Residue replacements in a nanobody designed against methylated-DNA-[protein]-cysteine S-methyltransferase

The target was methylated-DNA-[protein]-cysteine S-methyltransferase from Neomicrococcus.

Target sequence: MNALMIITEPLFNEPFHMVLDSSDRAVLASGFGSLEELIARMPSAHQQLPQVDEAAEAPERAWIQDYAAGNLEALNRFTVRQSGTEFSQQCWKTLRSIAPGEPLTYSQFAAEAGRPAAVRAAASTCARNLVALVVPCHRVVRTDGSAGNYLFGTELKEKILRFEATNA

Starting nanobody, numbered sequentially along the chain: QVQLVESGGGLVQAGGSLRLSCAASRSIRRFWYMGWYRQAPGKQRELVADILGLRTTNYADSVKGRFTIARDNAKNTAYLQMNSLKPEDTAVYYCNARELGRNSQALWGQGTQVTVSS

Predicted complex (target, then binder):
């Protein structure tokens, strides 16, 4: 990996940033608001790589735009890579299997990730998720249907959940 | 098989009020999303109001301050209180809900007509 390729697109009235591996175009991180804060959460080795704005015609820009237009399956087009324990990897894989408009509770999520008793550990993997939206940790909610915590704030999580319910 | 049944529609003079009800055939405690949509002739269906969980509400700009959405888990019912009705509010109103969990398809009622005369 020689560089971080950066995409920024408007989404939910926020700047949405995506950081791709220059060599294979896997998404390494994504998030709302500050690009600097997003990069700072990545492994230190990645933070030292050159950052290059991606071309305007990159297919990943179009996929973000498709999602914004209501084509919710566009998130499945991305290749994702993030480092973590075997359990974290299973949790992030499980997250990507959650269909939009069909959120799970934290207990259901832990059970589907293979550790039904490890609800707090599963919730922690949501908090450590570097690839917001594309690895859809926003699709895990409390038992009463309330959104719960989100790295980018509960209000944004609610906007995303509502958007997905409306367009699913 | 869960069913949603809307009621409370009808004919009302401009400036009047109606309260729509959406009764579910079973407990709504696992509904993470409940919403009201409307469709006027020749127009696309549009969101009017929705509620996430118990208390997080949202309203279309055209109805803010006039309409109030609520849910009552004890009665397995959601409500849309519609005040200060305008002819532009004339439409069929549909209740929508989604349960938590996999393969929980969206549930729709059959609709209730609201007609606001000038």

All structures and binding outcomes here were predicted by computer, not measured.

1. G101P, in the binder's CDR3, came out far behind the starting design in the prediction. The glycine had formed a backbone-to-backbone hydrogen bond with target P103, whereas the proline candidate could not be placed reliably on the target. Such a close approach of the main chains may depend on the small size and flexibility of glycine.

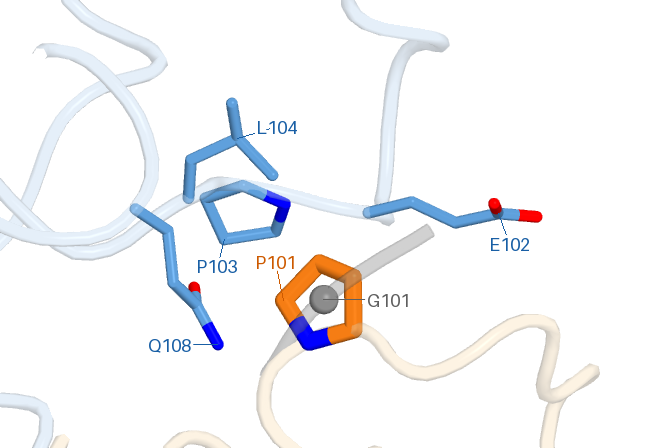
Binder G101P beside target E102, P103, L104 and Q108, with the old side chain in gray, the new one in orange and target residues in blue. Dashes in these pictures mark polar contacts in a single prediction; the description keeps to bonds found in a majority of the models.

2. R102K, in CDR3, gave a predicted loss. The arginine had lain against target S97 and E112, hydrogen bonding to the side chain and backbone of S97 and forming a salt bridge with E112. Lysine kept only the E112 contacts, suggesting that positive charge alone could not stand in for the branched guanidinium group.

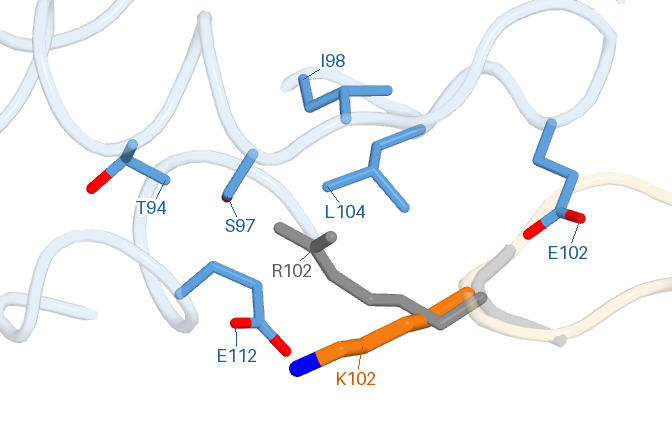
Binder R102K with target S97, L104 and E112.

3. With Y33D, in CDR1, predicted binding was much weaker. The tyrosine had rested on target A165, and no dependable binding arrangement emerged with aspartate. A charged group was probably costly to bury beside this nonpolar spot.

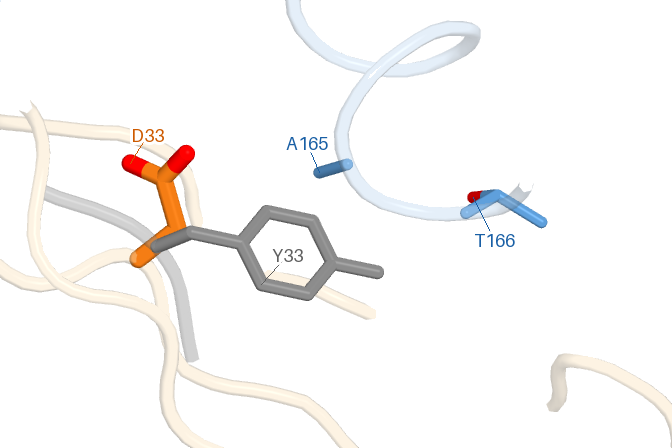
Binder Y33D, laid onto the earlier design's pose, near target A165 and T166.

4. W32I, in CDR1, produced a large predicted loss. The tryptophan had covered target G101 and P103 in a loop and L161 and A165 in a helix. The isoleucine candidate's position was uncertain, perhaps because a smaller side chain could not span this largely nonpolar surface as the indole ring had.

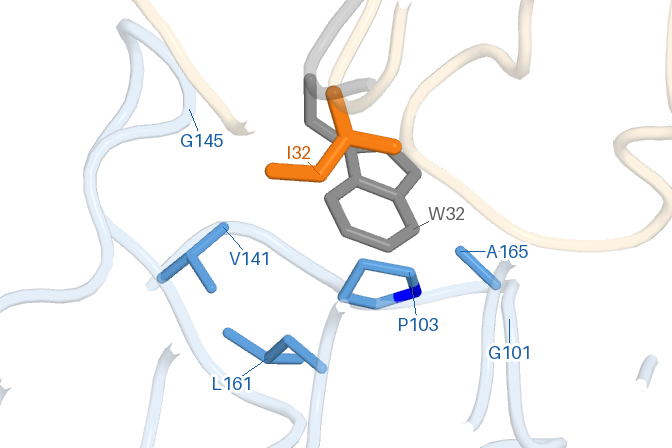
Binder W32I among target G101, P103, L161 and A165.

5. L52F, in CDR2, fell far behind the running best in the prediction. Phenylalanine retained the leucine's contacts with target E158 and R162 and added L161, while binder W32 reached target G145. However, binder Y33 left target A165, and binder R98 lost its hydrogen bond to the target A168 backbone. The ring may have fitted less well than leucine and shifted its neighbours.

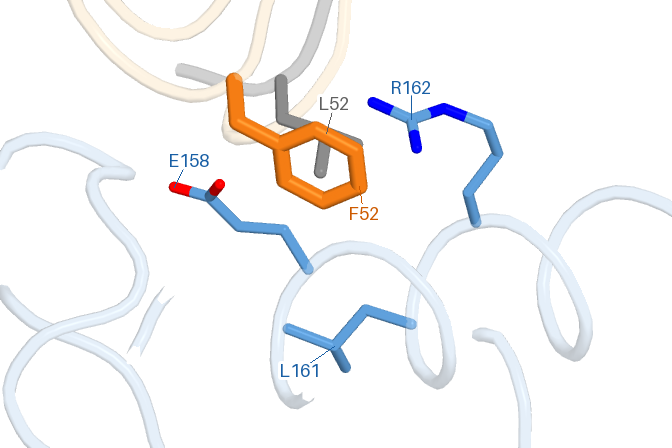
Binder L52F against target E158, L161 and R162.

6. Y33K+G101K, spanning CDR1 and CDR3, made predicted binding much weaker. The original residues had contacted target A165 and P103, respectively, and no reliable complex was obtained with the lysines. Either long, charged side chain could have been disruptive, but their effects could not be separated.

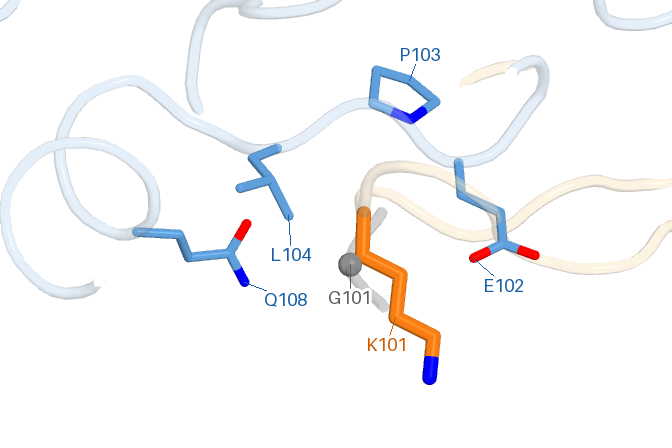
Binder G101K, laid onto the earlier design's pose, near target E102, P103, L104 and Q108.

7. L52P, in CDR2, led to a large predicted loss. Proline stayed against target R162 but no longer reached E158, and binder R98 lost its bond to the target A168 backbone. New contacts, binder W32 with target G145 and a hydrogen bond from binder T56 to target E158, did not compensate. Together with L52F, this suggested that leucine's particular shape suited the site.

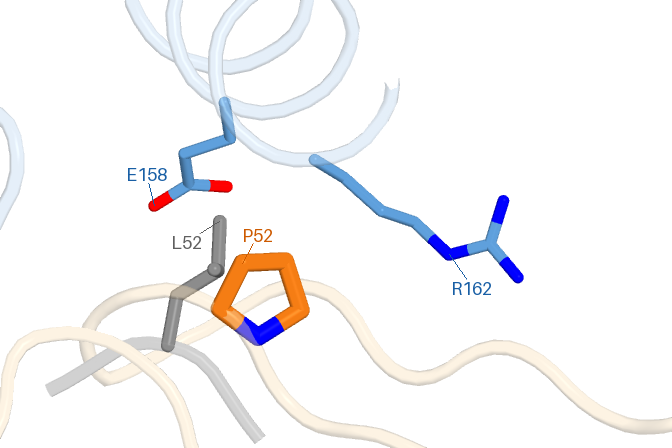
Binder L52P beside target E158 and R162.

8. For T56I, in CDR2, predicted binding was weaker. Isoleucine still lay against target E158, and its backbone gained a hydrogen bond to target R162. Elsewhere, binder R98 lost its bond to target A168 and binder L100 parted from target T105. A larger side chain without a hydroxyl may have been a poor match for the charged surroundings.

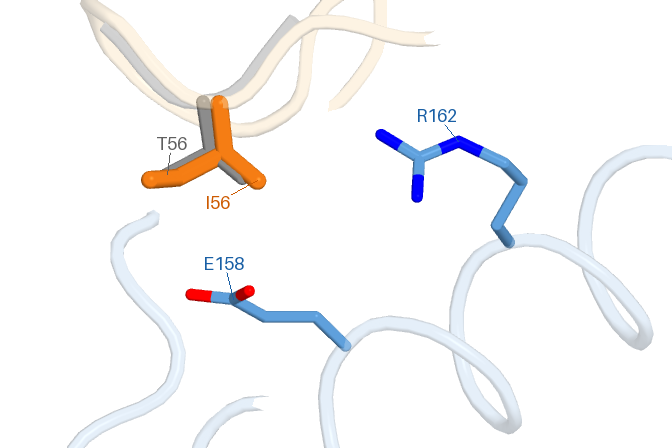
Binder T56I with target E158 and R162.

9. R102G, in CDR3, came out far behind in the prediction. The hydrogen bonds to target S97 and the salt bridge with E112 vanished, leaving glycine only grazing target E102 and L104. Binder T56 gained a hydrogen bond to target E158, apparently too little to offset the missing arginine.

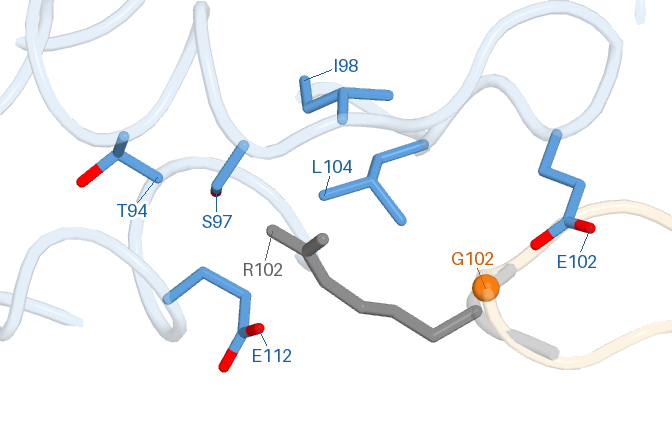
Binder R102G near target S97, E102, L104 and E112.

10. D50T+N103T, in CDR2 and CDR3, brought a large predicted loss. Binder D50 had formed a salt bridge with target R162, and the backbone of binder N103 had hydrogen bonded to target E102. The candidate could not be positioned with confidence. Removal of the charge pair was a plausible cause, although neither replacement was tested alone.

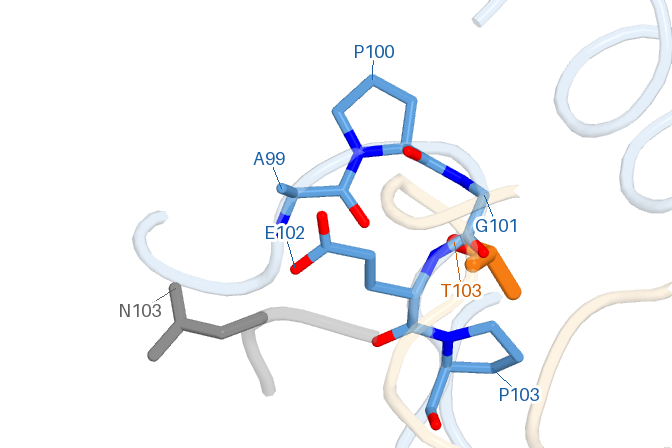
Binder N103T, laid onto the earlier design's pose, beside target A99 through P103.

11. L100I, in CDR3, came out ahead in the prediction and displaced the starting design as the running best. Leucine had contacted target P103 and T105, whereas isoleucine sat against L104 and T105. Branching closer to the backbone may have fitted this target loop better while preserving nonpolar character.

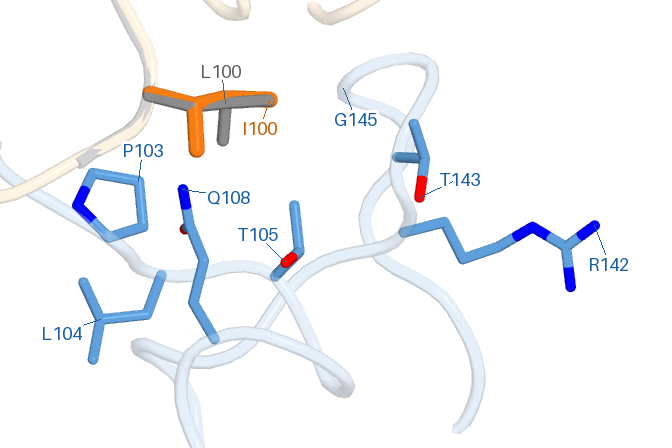
Binder L100I with target P103, L104 and T105.

12. G101S, made in the CDR3 of the L100I design, left predicted binding much weaker. Serine only brushed target E102 and P103, and the backbone hydrogen bond to P103 was gone. Binder R102 also stopped packing against target S97, although binder R98 gained a bond to the backbone of target G101. Even a small side chain seemed to upset the main-chain pairing that glycine allowed.

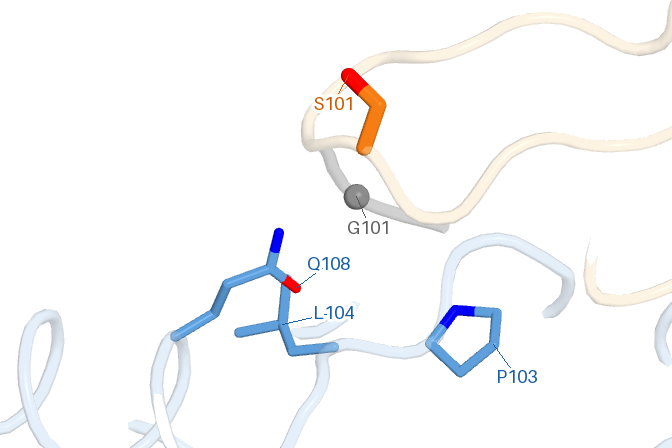
Binder G101S near target P103, L104 and Q108.

13. R30G, in CDR1, yielded a predicted gain and was carried forward with L100I. The arginine had made only marginal contact with target Q108, and glycine had no persistent partner on the target. The contacts did not explain the gain.

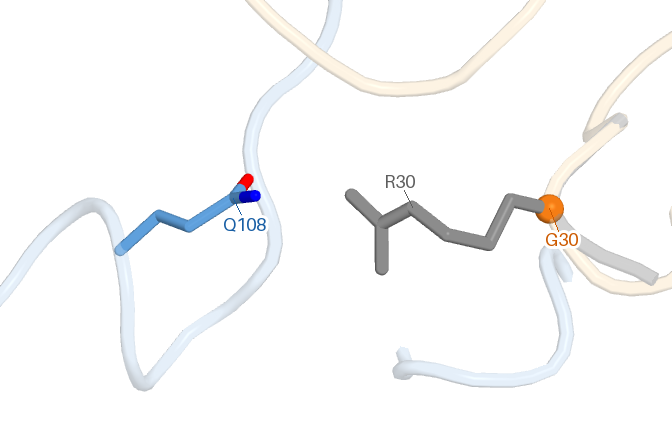
Binder R30G with target Q108.

14. With R102P, in CDR3, the predicted loss was large. Proline settled against target L104 in place of the arginine's bonds to S97 and E112. Its ring offered neither charge nor hydrogen bond donors, which probably accounted for much of the loss.

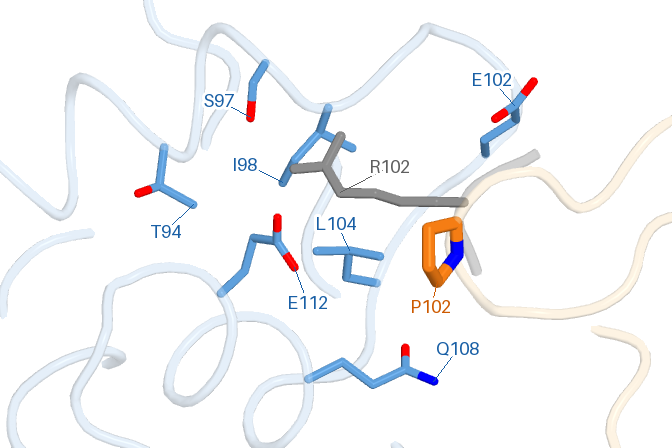
Binder R102P among target S97, L104, Q108 and E112.

15. R98S, in CDR3, finished far behind the running best in the prediction. The arginine had leaned on target A165 and hydrogen bonded to its backbone, while serine made no lasting contact. It was presumably too short to reach the end of that target helix.

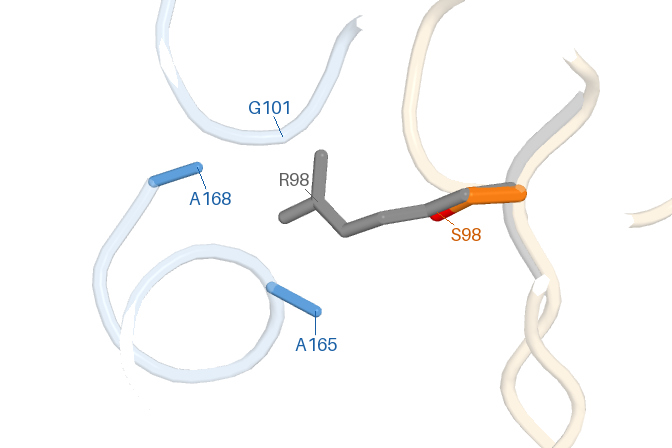
Binder R98S with target G101, A165 and A168.

16. R102I, in CDR3, made predicted binding much weaker. Isoleucine touched target L104 and E112 but could not reproduce the salt bridge or the hydrogen bonds to target S97. Binder R98 gained a bond to the target G101 backbone. Nonpolar contact again appeared to be a poor substitute for the arginine's polar interactions.

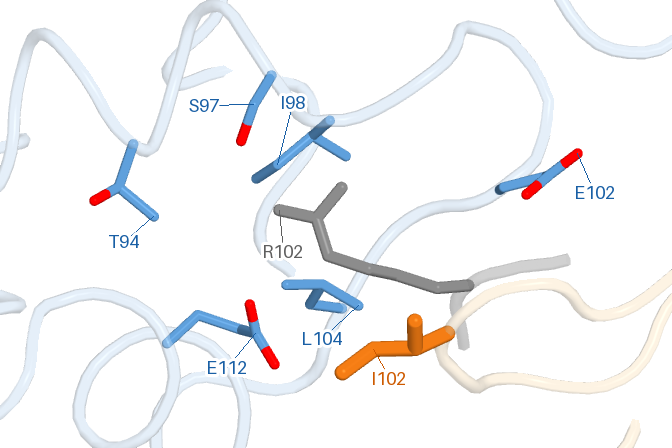
Binder R102I beside target S97, L104 and E112.

17. Y33L+T56S, in CDR1 and CDR2, gave stronger predicted binding, and both replacements entered the running best. Leucine only skimmed target R162 and A165, where tyrosine had rested on A165. In the preceding running best, binder T56 had contacted and hydrogen bonded to target E158, with its backbone bonded to target R162. Serine gave up the packing, kept those bonds and added a side-chain hydrogen bond to R162, while binder L54 reached target D144. The added polar contact may have helped, but neither replacement could be credited alone.

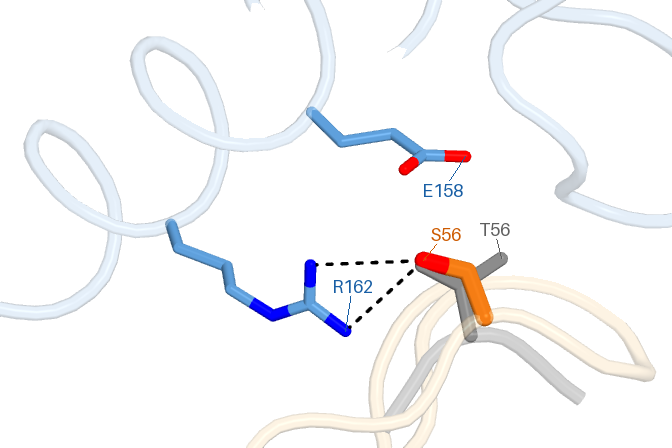
Binder T56S with target E158 and R162.

18. R102I, repeated in the CDR3 of the new running best, came out behind in the prediction. Isoleucine again traded the bonds to target S97 and E112 for packing against L104 and E112, and binder L54 lost touch with target D144. The predicted loss was smaller than for candidate 16, a difference the contacts did not explain.

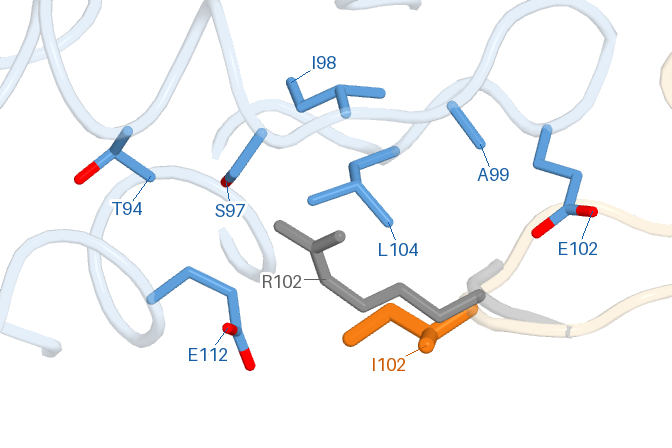
Binder R102I near target S97, A99, L104 and E112.

The best design overall was candidate 17, which carried R30G+Y33L+T56S+L100I. It came out far ahead of the starting design in the prediction, and its interface was modelled with confidence.

Final sequence: QVQLVESGGGLVQAGGSLRLSCAASRSIRGFWLMGWYRQAPGKQRELVADILGLRSTNYADSVKGRFTIARDNAKNTAYLQMNSLKPEDTAVYYCNAREIGRNSQALWGQGTQVTVSS

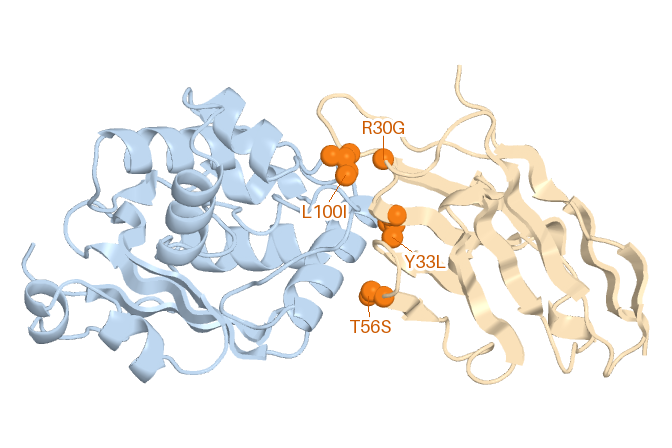
The whole final complex, with the target in pale blue, the binder in pale orange and side chains that differ from the start as orange spheres.

The predictions favored a CDR3 that followed the target's E102 to T105 loop closely. Binder position 100 did better with isoleucine, which in the final design contacted target L104, T105 and V141. Binder position 101 called for glycine, pairing with the backbone of target P103. Arginine was preferred at binder position 102, where it linked target S97 and E112 as no tested alternative did, and at binder position 98, where it reached the backbone of target A165.

Along the target helix bearing E158 to A165, the predictions favored a broad aromatic side chain at binder W32 and a leucine at binder position 52. Target R162 was met by polar partners, with binder D50 supplying a salt bridge, S56 hydrogen bonds and N58 further contact, although their individual contributions were not isolated. Leucine at binder position 33 was accepted together with serine at 56, and glycine was preferred to arginine at 30 for no evident structural reason.

The predictions argued against aspartate at binder position 33, isoleucine at 32 or 56, phenylalanine or proline at 52, adding a side chain at 101, and giving up the arginine at 98 or 102.